Biochemist: The target is a maleylpyruvate isomerase N-terminal domain-containing protein from a Ktedonobacteraceae bacterium: MNAAALLEQSHMLVLQTVEDFPEDQWDTPGACGDWSVKDTVAHLAVYEHLLVDLLNTLVNDTPTPYIDKFVNQRAEFNTSEAEARQYHTAQQIIDEYNETQLQSSDLLAKIPAEKITQAGTIPWSNERCLADQITIFYKHTNDHCMQIKAFRDKEHE

The starting minibinder is: PDFSGMSEEEIREEIAYLRKLKKAFTKELKEMLAAGDYENPDYFFIVVFLKDAIKYIRSLLRMLMS

Here is the predicted structure of the unmutated complex.
Amino acid sequence: MNAAALLEQSHMLVLQTVEDFPEDQWDTPGACGDWSVKDTVAHLAVYEHLLVDLLNTLVNDTPTPYIDKFVNQRAEFNTSEAEARQYHTAQQIIDEYNETQLQSSDLLAKIPAEKITQAGTIPWSNERCLADQITIFYKHTNDHCMQIKAFRDKEHE
Amino acid sequence: PDFSGMSEEEIREEIAYLRKLKKAFTKELKEMLAAGDYENPDYFFIVVFLKDAIKYIRSLLRMLMS
Repeated sequence: MNAAALLEQSHMLVLQTVEDFPEDQWDTPGACGDWSVKDTVAHLAVYEHLLVDLLNTLVNDTPTPYIDKFVNQRAEFNTSEAEARQYHTAQQIIDEYNETQLQSSDLLAKIPAEKITQAGTIPWSNERCLADQITIFYKHTNDHCMQIKAFRDKEHE
Repeated sequence: PDFSGMSEEEIREEIAYLRKLKKAFTKELKEMLAAGDYENPDYFFIVVFLKDAIKYIRSLLRMLMS
């Protein structure tokens, strides 16, 4: 499956996973450890920002504020980004995820196909290509979506 | 000929960046393992980052020795 299709599949997976999830349950803890469904989707939006930063290094050669924080403040990264979004509504979180996914899709479309599969284009790897890195982002999204689905199943009982 | 035409200074700067990443992520993985947090989806993401960084550091160090 090519990188663009995988990115689109990732986007649809998140939307399908939270489809028709009750508004009053988005803040209920327990979807991912102590995190609610809202916290988990916010975390996925944050990781999509990491992907946008990565793609920008290949398209625009711009600063990478999310990657920089991810590396420089690793211990606090997940918690601080979740806390920054704790008072956002579920709809604001979904909107952030969707907007960030549109940014990643638009940037990916600007990268020549041969560069997407070219080794050594990732800032932290001399061997990994962008296509492989996108698969790693997809796996992370899928695993969190599985946590949300399991949480939803428990709430149905 | 070297990796992508990098100068010795650029190679050393890249190694410093990668070592910072390696140190931070190694610490986090040790904490996750000590806590028994094996089903955390971020674990796989971080492990891949760390593995890639270690390999890249080794490659850059070989370039400095050549």

Structural biologist: Every structure and outcome here is a computed prediction, with nothing measured.

Biochemist: Would you expect mutating the binder's valine 48 to aspartate, phenylalanine 49 to valine and aspartate 52 to tyrosine to help engagement? They contact, respectively, target Ile136, Phe70 and Trp124, and Ser125 and Arg128.

Structural biologist: No, it should hinder engagement badly, and no reliable pose emerges. Sacrificing hydrophobic packing and a salt bridge to target Arg128 may explain it. The starting design remains our baseline.

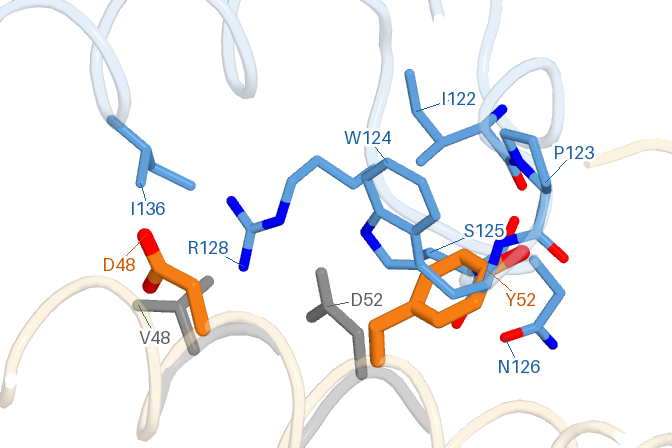
Aspartate 52 to tyrosine and valine 48 to aspartate, overlaid on the earlier pose, with old side chains gray, new ones orange and target residues, including Arg128 and Ile136, blue. Throughout, dashed lines are the polar contacts of just the one model drawn; the text counts only contacts that most of the models share.

Biochemist: Would a variant changing phenylalanine 3 to proline outcompete the baseline? That loop residue grazes target Asn126.

Structural biologist: Yes, plausibly it would, so it becomes the baseline. Proline makes no lasting target contact, leaving the predicted gain unexplained.

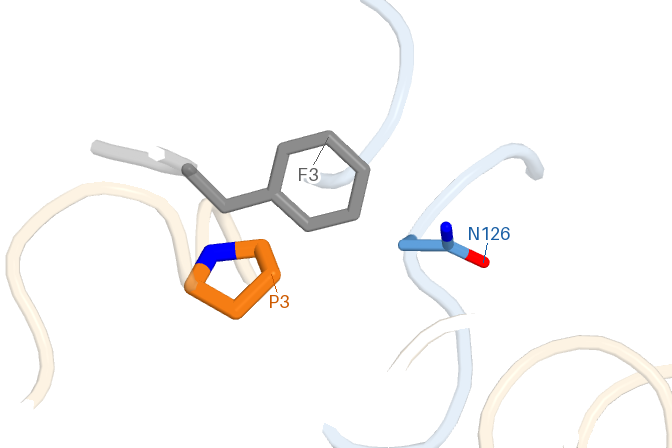
Phenylalanine 3 to proline, with target Asn126.

Biochemist: Do phenylalanine 25 to tyrosine, valine 48 to threonine and serine 59 to glutamate improve affinity? The ring meets target Phe70 and Arg74, valine meets Ile136, and serine hydrogen-bonds to Asn126.

Structural biologist: No, predicted affinity is far poorer. Without a trustworthy pose, I can't single out a cause.

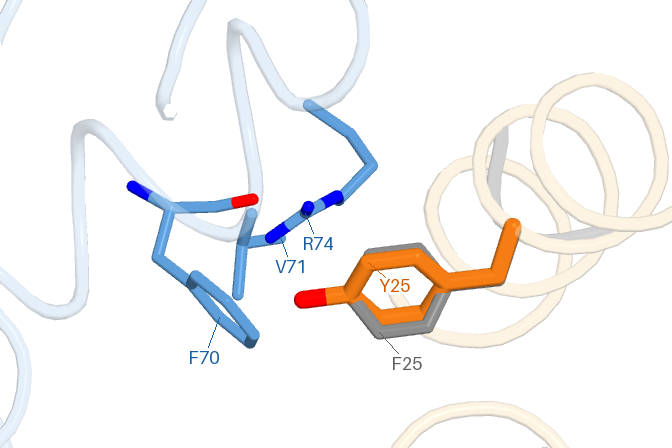
Phenylalanine 25 to tyrosine, overlaid on the earlier pose, with target Phe70, Val71 and Arg74.

Biochemist: What do you predict for phenylalanine 25 to tyrosine and serine 59 to glutamate with threonine 26 to glutamate, at a position lacking steady target contact?

Structural biologist: Probably much weaker engagement. Tyrosine keeps the ring's partners, but binder Glu59 only brushes target Asn126, and binder Phe49 leaves target Phe70. Both losses may contribute.

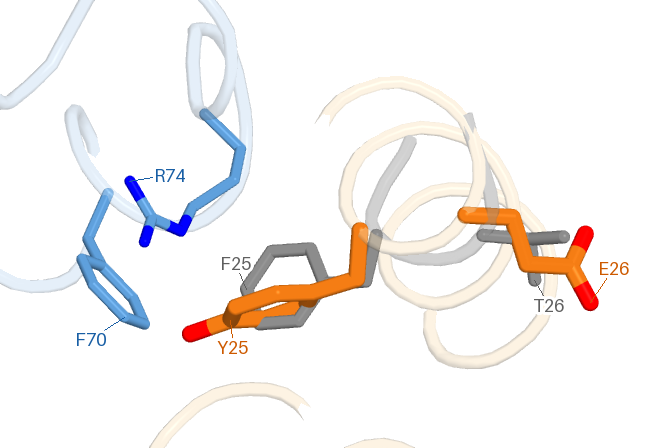
Phenylalanine 25 to tyrosine and threonine 26 to glutamate, with target Phe70 and Arg74.

Biochemist: Would phenylalanine 25 to tyrosine, phenylalanine 45 to leucine and valine 48 to threonine help? Binder Phe45 nestles among target Tyr47, Phe70, Ile136, Phe137 and His140.

Structural biologist: No, engagement should suffer greatly. Threonine still meets target Ile136, but leucine loses it, and both leucine and tyrosine lose target Phe70. Thinner hydrophobic packing is a likely cause.

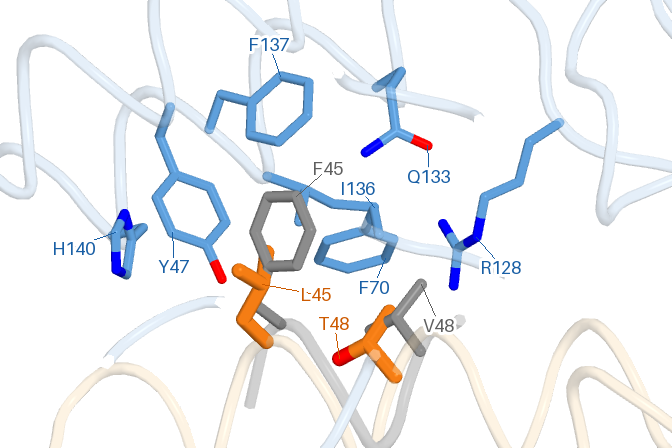
Phenylalanine 45 to leucine and valine 48 to threonine, with target Tyr47, Phe70 and Ile136.

Biochemist: Would lysine 20 to serine, phenylalanine 44 to methionine and alanine 53 to leucine beat the baseline? Lysine grazes target Asn72, phenylalanine rests against Ile136 and Lys139, and alanine brushes Trp124.

Structural biologist: Plausibly yes, and all three carry forward. Serine and methionine lack steady contacts, and leucine only grazes target Trp124. Binder Leu18 loses that tryptophan, but binder Tyr17 hydrogen-bonds to target Asn72, and binder Phe25 and Phe49 reach target Val71. Perhaps the helices settle differently.

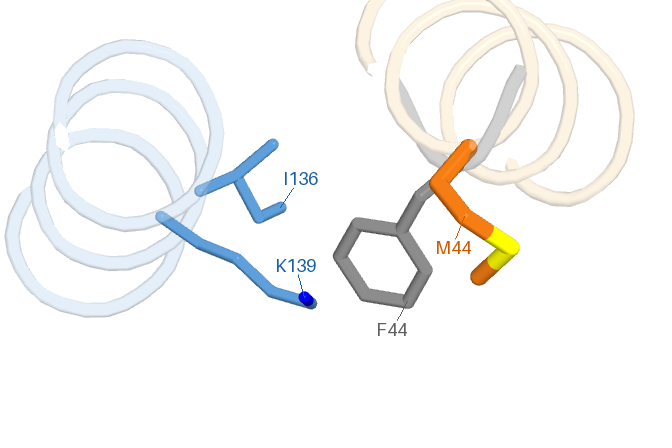
Phenylalanine 44 to methionine, with target Ile136 and Lys139.

Biochemist: Does reverting leucine 53 to alanine, at the edge of target Trp124, improve affinity?

Structural biologist: No, modelled affinity is poorer, so leucine contributes here. Either residue just skims the tryptophan, so the contacts don't explain it; leucine might support the binder's own fold.

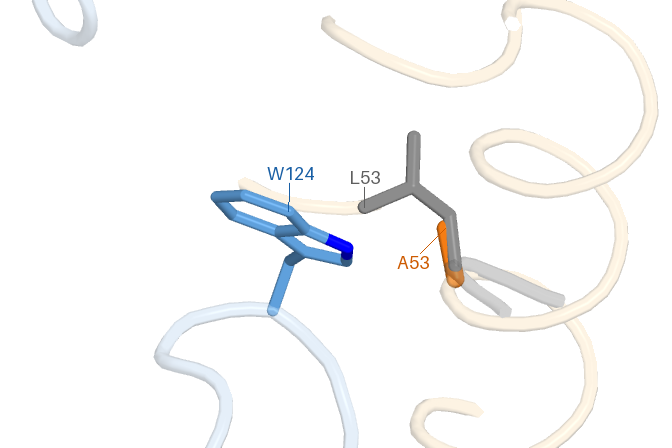
Leucine 53 to alanine, with target Trp124.

Biochemist: Predict the consequence of phenylalanine 45 to leucine alone, in the largely aromatic pocket around target Tyr47.

Structural biologist: Probably weaker engagement. Leucine keeps target Tyr47 and His140 but loses Phe70, Ile136 and Phe137. In this background, the smaller side chain seems to underfill the pocket.

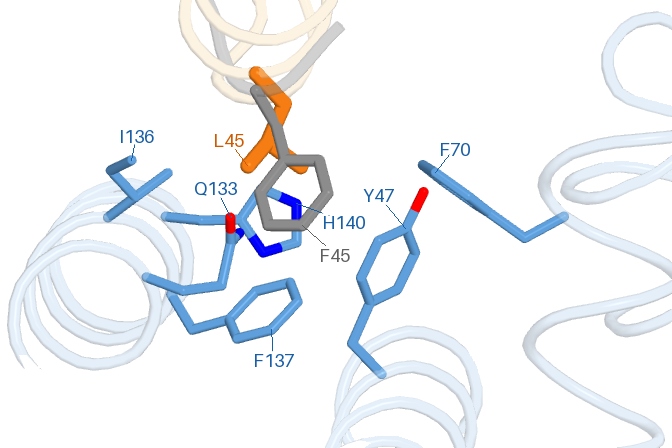
Phenylalanine 45 to leucine, with target Tyr47, Phe137 and His140.

Biochemist: Should alanine 24 to proline, phenylalanine 25 to tyrosine and phenylalanine 45 to isoleucine help? Alanine grazes target Arg74, binder Phe25 meets target Phe70, Val71 and Arg74, and binder Phe45 fills that pocket.

Structural biologist: No, they should hinder engagement severely. Tyrosine keeps target Arg74 and hydrogen-bonds to Phe70's backbone, while isoleucine loses target Ile136 and Phe137. Proline has no steady contact and, lacking an amide hydrogen, may distort the first helix.

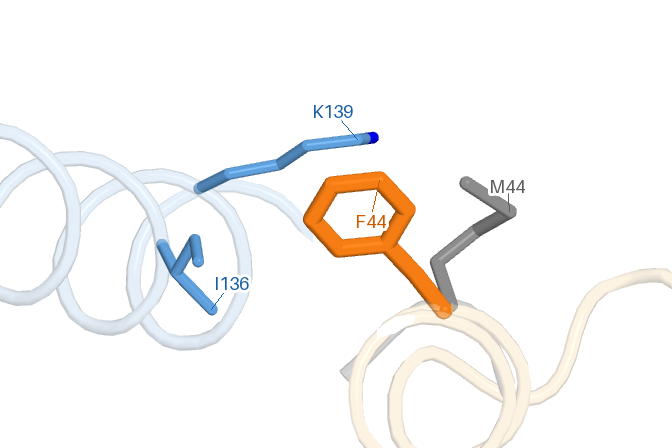
Phenylalanine 45 to isoleucine, with target Tyr47, Phe70 and His140.

Biochemist: Would proline 3 to phenylalanine, methionine 44 to phenylalanine and serine 59 to glutamate outcompete the baseline? Only serine has a steady partner, target Asn126.

Structural biologist: No, plausibly it would lose heavily, and its pose is uncertain. It removes the helpful proline and serine's hydrogen bond, and either could matter.

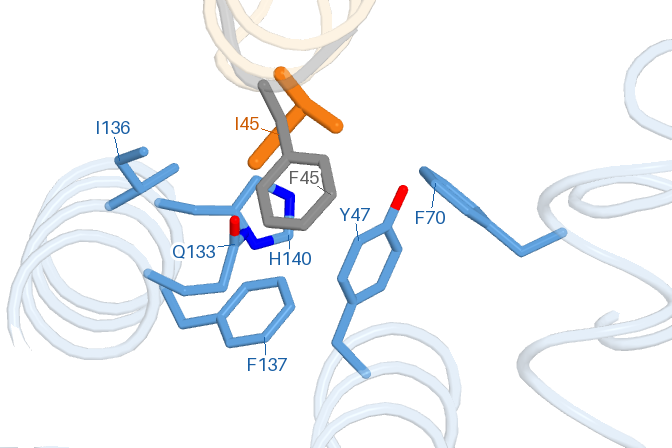
Methionine 44 to phenylalanine, with target Ile136 and Lys139.

Biochemist: Do serine 20 to lysine, alanine 24 to glycine and phenylalanine 45 to leucine improve affinity? Serine has no steady partner, alanine grazes target Arg74, and phenylalanine occupies the pocket.

Structural biologist: Yes, predicted affinity is better, making this the baseline. Lysine lies against target Val71 and hydrogen-bonds to Asn72, glycine skims target Arg74 and Ala75, and leucine keeps only target Tyr47 and His140. Binder Tyr17 trades its hydrogen bond for target Val71 and Pro123, and binder Leu18 regains target Trp124, though binder Phe25 and Glu28 shed some packing. Gains along the first helix may outweigh leucine's cost.

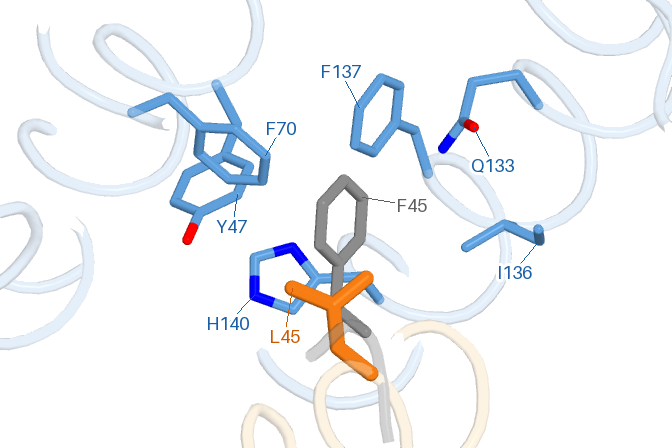
Phenylalanine 45 to leucine, with target Tyr47, Ile136 and His140.

Biochemist: What follows from phenylalanine 25 to histidine, threonine 26 to glutamate and glycine 36 to lysine, in a loop? Only phenylalanine has steady partners, target Phe70 and Arg74.

Structural biologist: Probably weaker engagement. Histidine keeps both and hydrogen-bonds to the arginine, but binder Tyr17 and Leu18 lose target Pro123 and Trp124, respectively. A polar ring may suit this site less well.

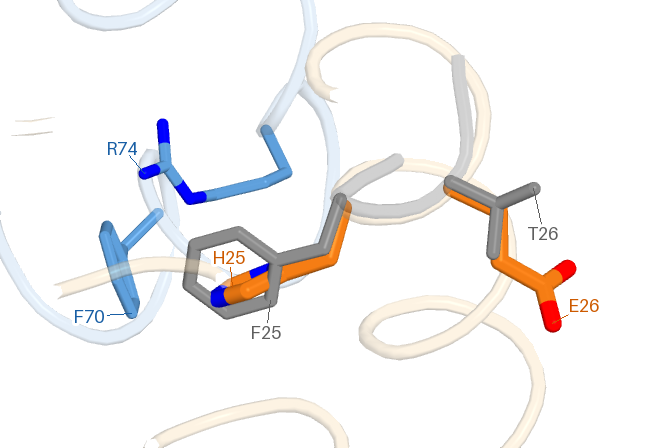
Phenylalanine 25 to histidine and threonine 26 to glutamate, with target Phe70 and Arg74.

Biochemist: Would phenylalanine 25 to tyrosine help on its own, against target Phe70 and Arg74?

Structural biologist: No, it should hinder engagement greatly. Both contacts persist and the second helix gains some, but binder Tyr17 loses target Pro123, and binder Leu18 and Leu21 lose target Trp124. The added hydroxyl may shift the first helix.

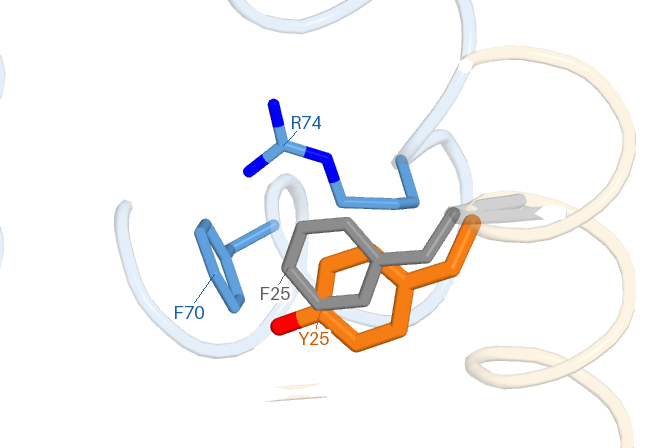
Phenylalanine 25 to tyrosine, with target Phe70 and Arg74.

Biochemist: Could phenylalanine 25 to tyrosine beat the baseline alongside threonine 26 to glutamate and methionine 65 to glutamate, at positions without steady target contacts?

Structural biologist: No, I'd expect it to lose by far. Neither glutamate finds a partner, and although tyrosine retains the ring's contacts, the same first-helix packing disappears, probably for the same reason.

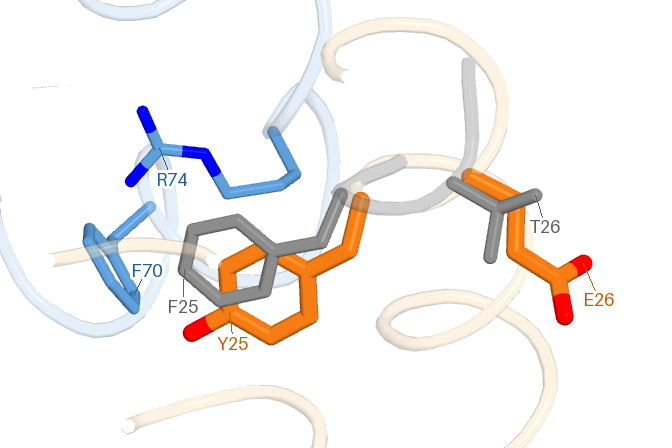
Phenylalanine 25 to tyrosine and threonine 26 to glutamate, with target Phe70 and Arg74.

Biochemist: Do glycine 24 to leucine, leucine 45 to asparagine and lysine 55 to histidine raise affinity? Glycine skims target Arg74 and Ala75, leucine meets Tyr47 and His140, and lysine salt-bridges to Glu127.

Structural biologist: No, computed affinity is far poorer, with no dependable pose. A polar amide in the hydrophobic pocket and a forfeited salt bridge are plausible causes.

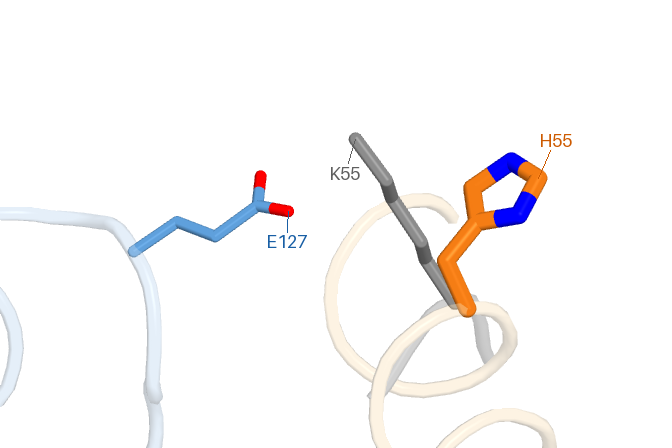
Lysine 55 to histidine, overlaid on the earlier pose, with target Glu127.

Biochemist: Predict the effect of aspartate 2 to glutamate, leucine 21 to methionine and phenylalanine 49 to leucine. Aspartate grazes target Gly120; the others share target Phe70 and Trp124, with leucine also reaching Val71 and Arg74.

Structural biologist: Probably much weaker engagement. Glutamate has no steady contact and the new leucine keeps both partners, but methionine loses target Phe70 and Arg74. Packing against target Pro123 also fades, suggesting a poorer fit.

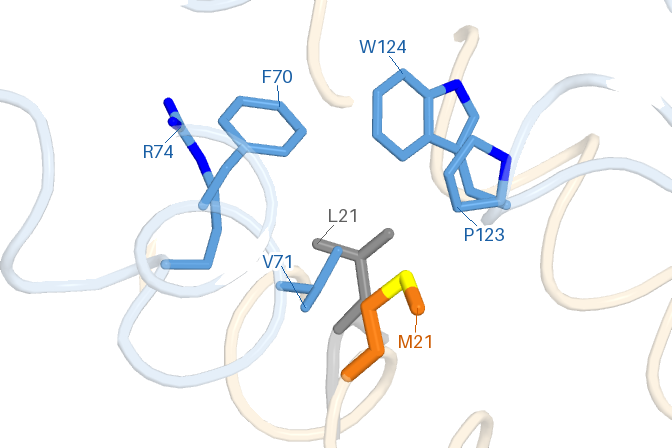
Leucine 21 to methionine, with target Phe70, Val71, Arg74 and Trp124.

Biochemist: Would lysine 20 to aspartate, proline 41 to threonine and tyrosine 56 to tryptophan help? Lysine contacts target Val71 and Asn72; proline, target Asp143, His144 and Gln147; tyrosine, the target's Trp124–Asn126 loop.

Structural biologist: No, engagement should fall sharply. No convincing pose appears, perhaps because separate anchoring points change together.

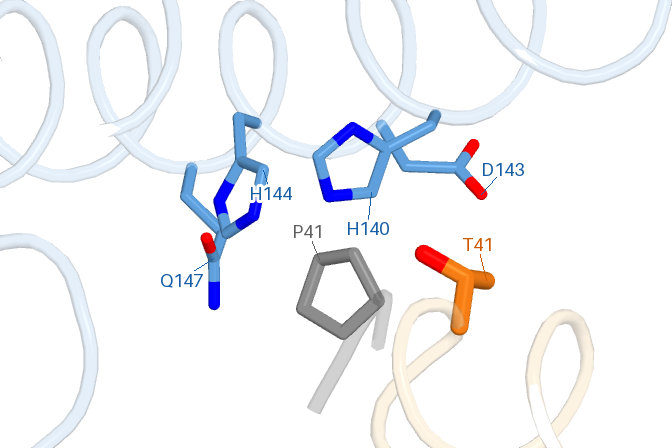
Proline 41 to threonine, overlaid on the earlier pose, with target Asp143, His144 and Gln147.

Biochemist: Would leucine 18 to histidine, aspartate 52 to tyrosine and tyrosine 56 to alanine outcompete the baseline? Leucine meets target Trp124, aspartate pairs with target Arg128, and tyrosine covers that same loop.

Structural biologist: No, plausibly it would lose badly. The pose is unresolved, but the mutations likely strip packing and charge pairing from the loop.

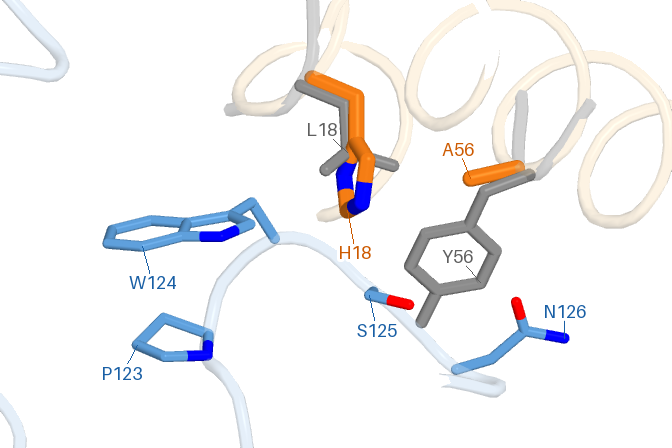
Tyrosine 56 to alanine and leucine 18 to histidine, overlaid on the earlier pose, with target Pro123 through Asn126.

Biochemist: Which design comes out best?

Structural biologist: The one carrying Pro3, Gly24, Met44, Leu45 and Leu53, predicted to engage far better than the start: PDPSGMSEEEIREEIAYLRKLKKGFTKELKEMLAAGDYENPDYMLIVVFLKDLIKYIRSLLRMLMS

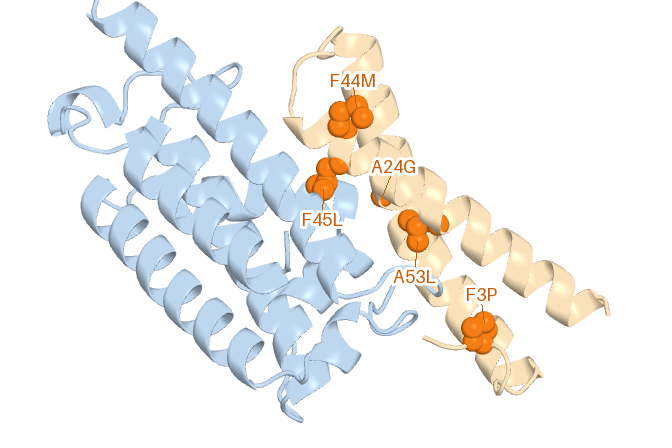
The final complex, with the target pale blue, the binder pale orange and side chains differing from the start as orange spheres.

Biochemist: What does this target want from a binder?

Structural biologist: The predictions favor hydrophobic binder residues Leu18, Leu21, Phe25 and Phe49 across target Phe70 and Trp124, with binder Val48 against target Ile136 and binder Tyr56 along the target loop. Binder position 45 suits a hydrophobe: phenylalanine beats leucine in isolation, though the best design carries leucine. Binder Pro3 and Leu53 help despite little direct contact.

Around that core, the models pair binder Lys20, Glu28, Asp52 and Lys55 with target Asn72, Arg74, Arg128 and Glu127, respectively. Binder Pro41 rests against target His144, while binder Asp42, never varied, hydrogen-bonds to target His43, Asn78, His140 and His144.

The clearest thing to avoid is tyrosine at binder position 25. Polar replacements in the core and glutamate at 59 also look unfavorable, though they appear only alongside other mutations.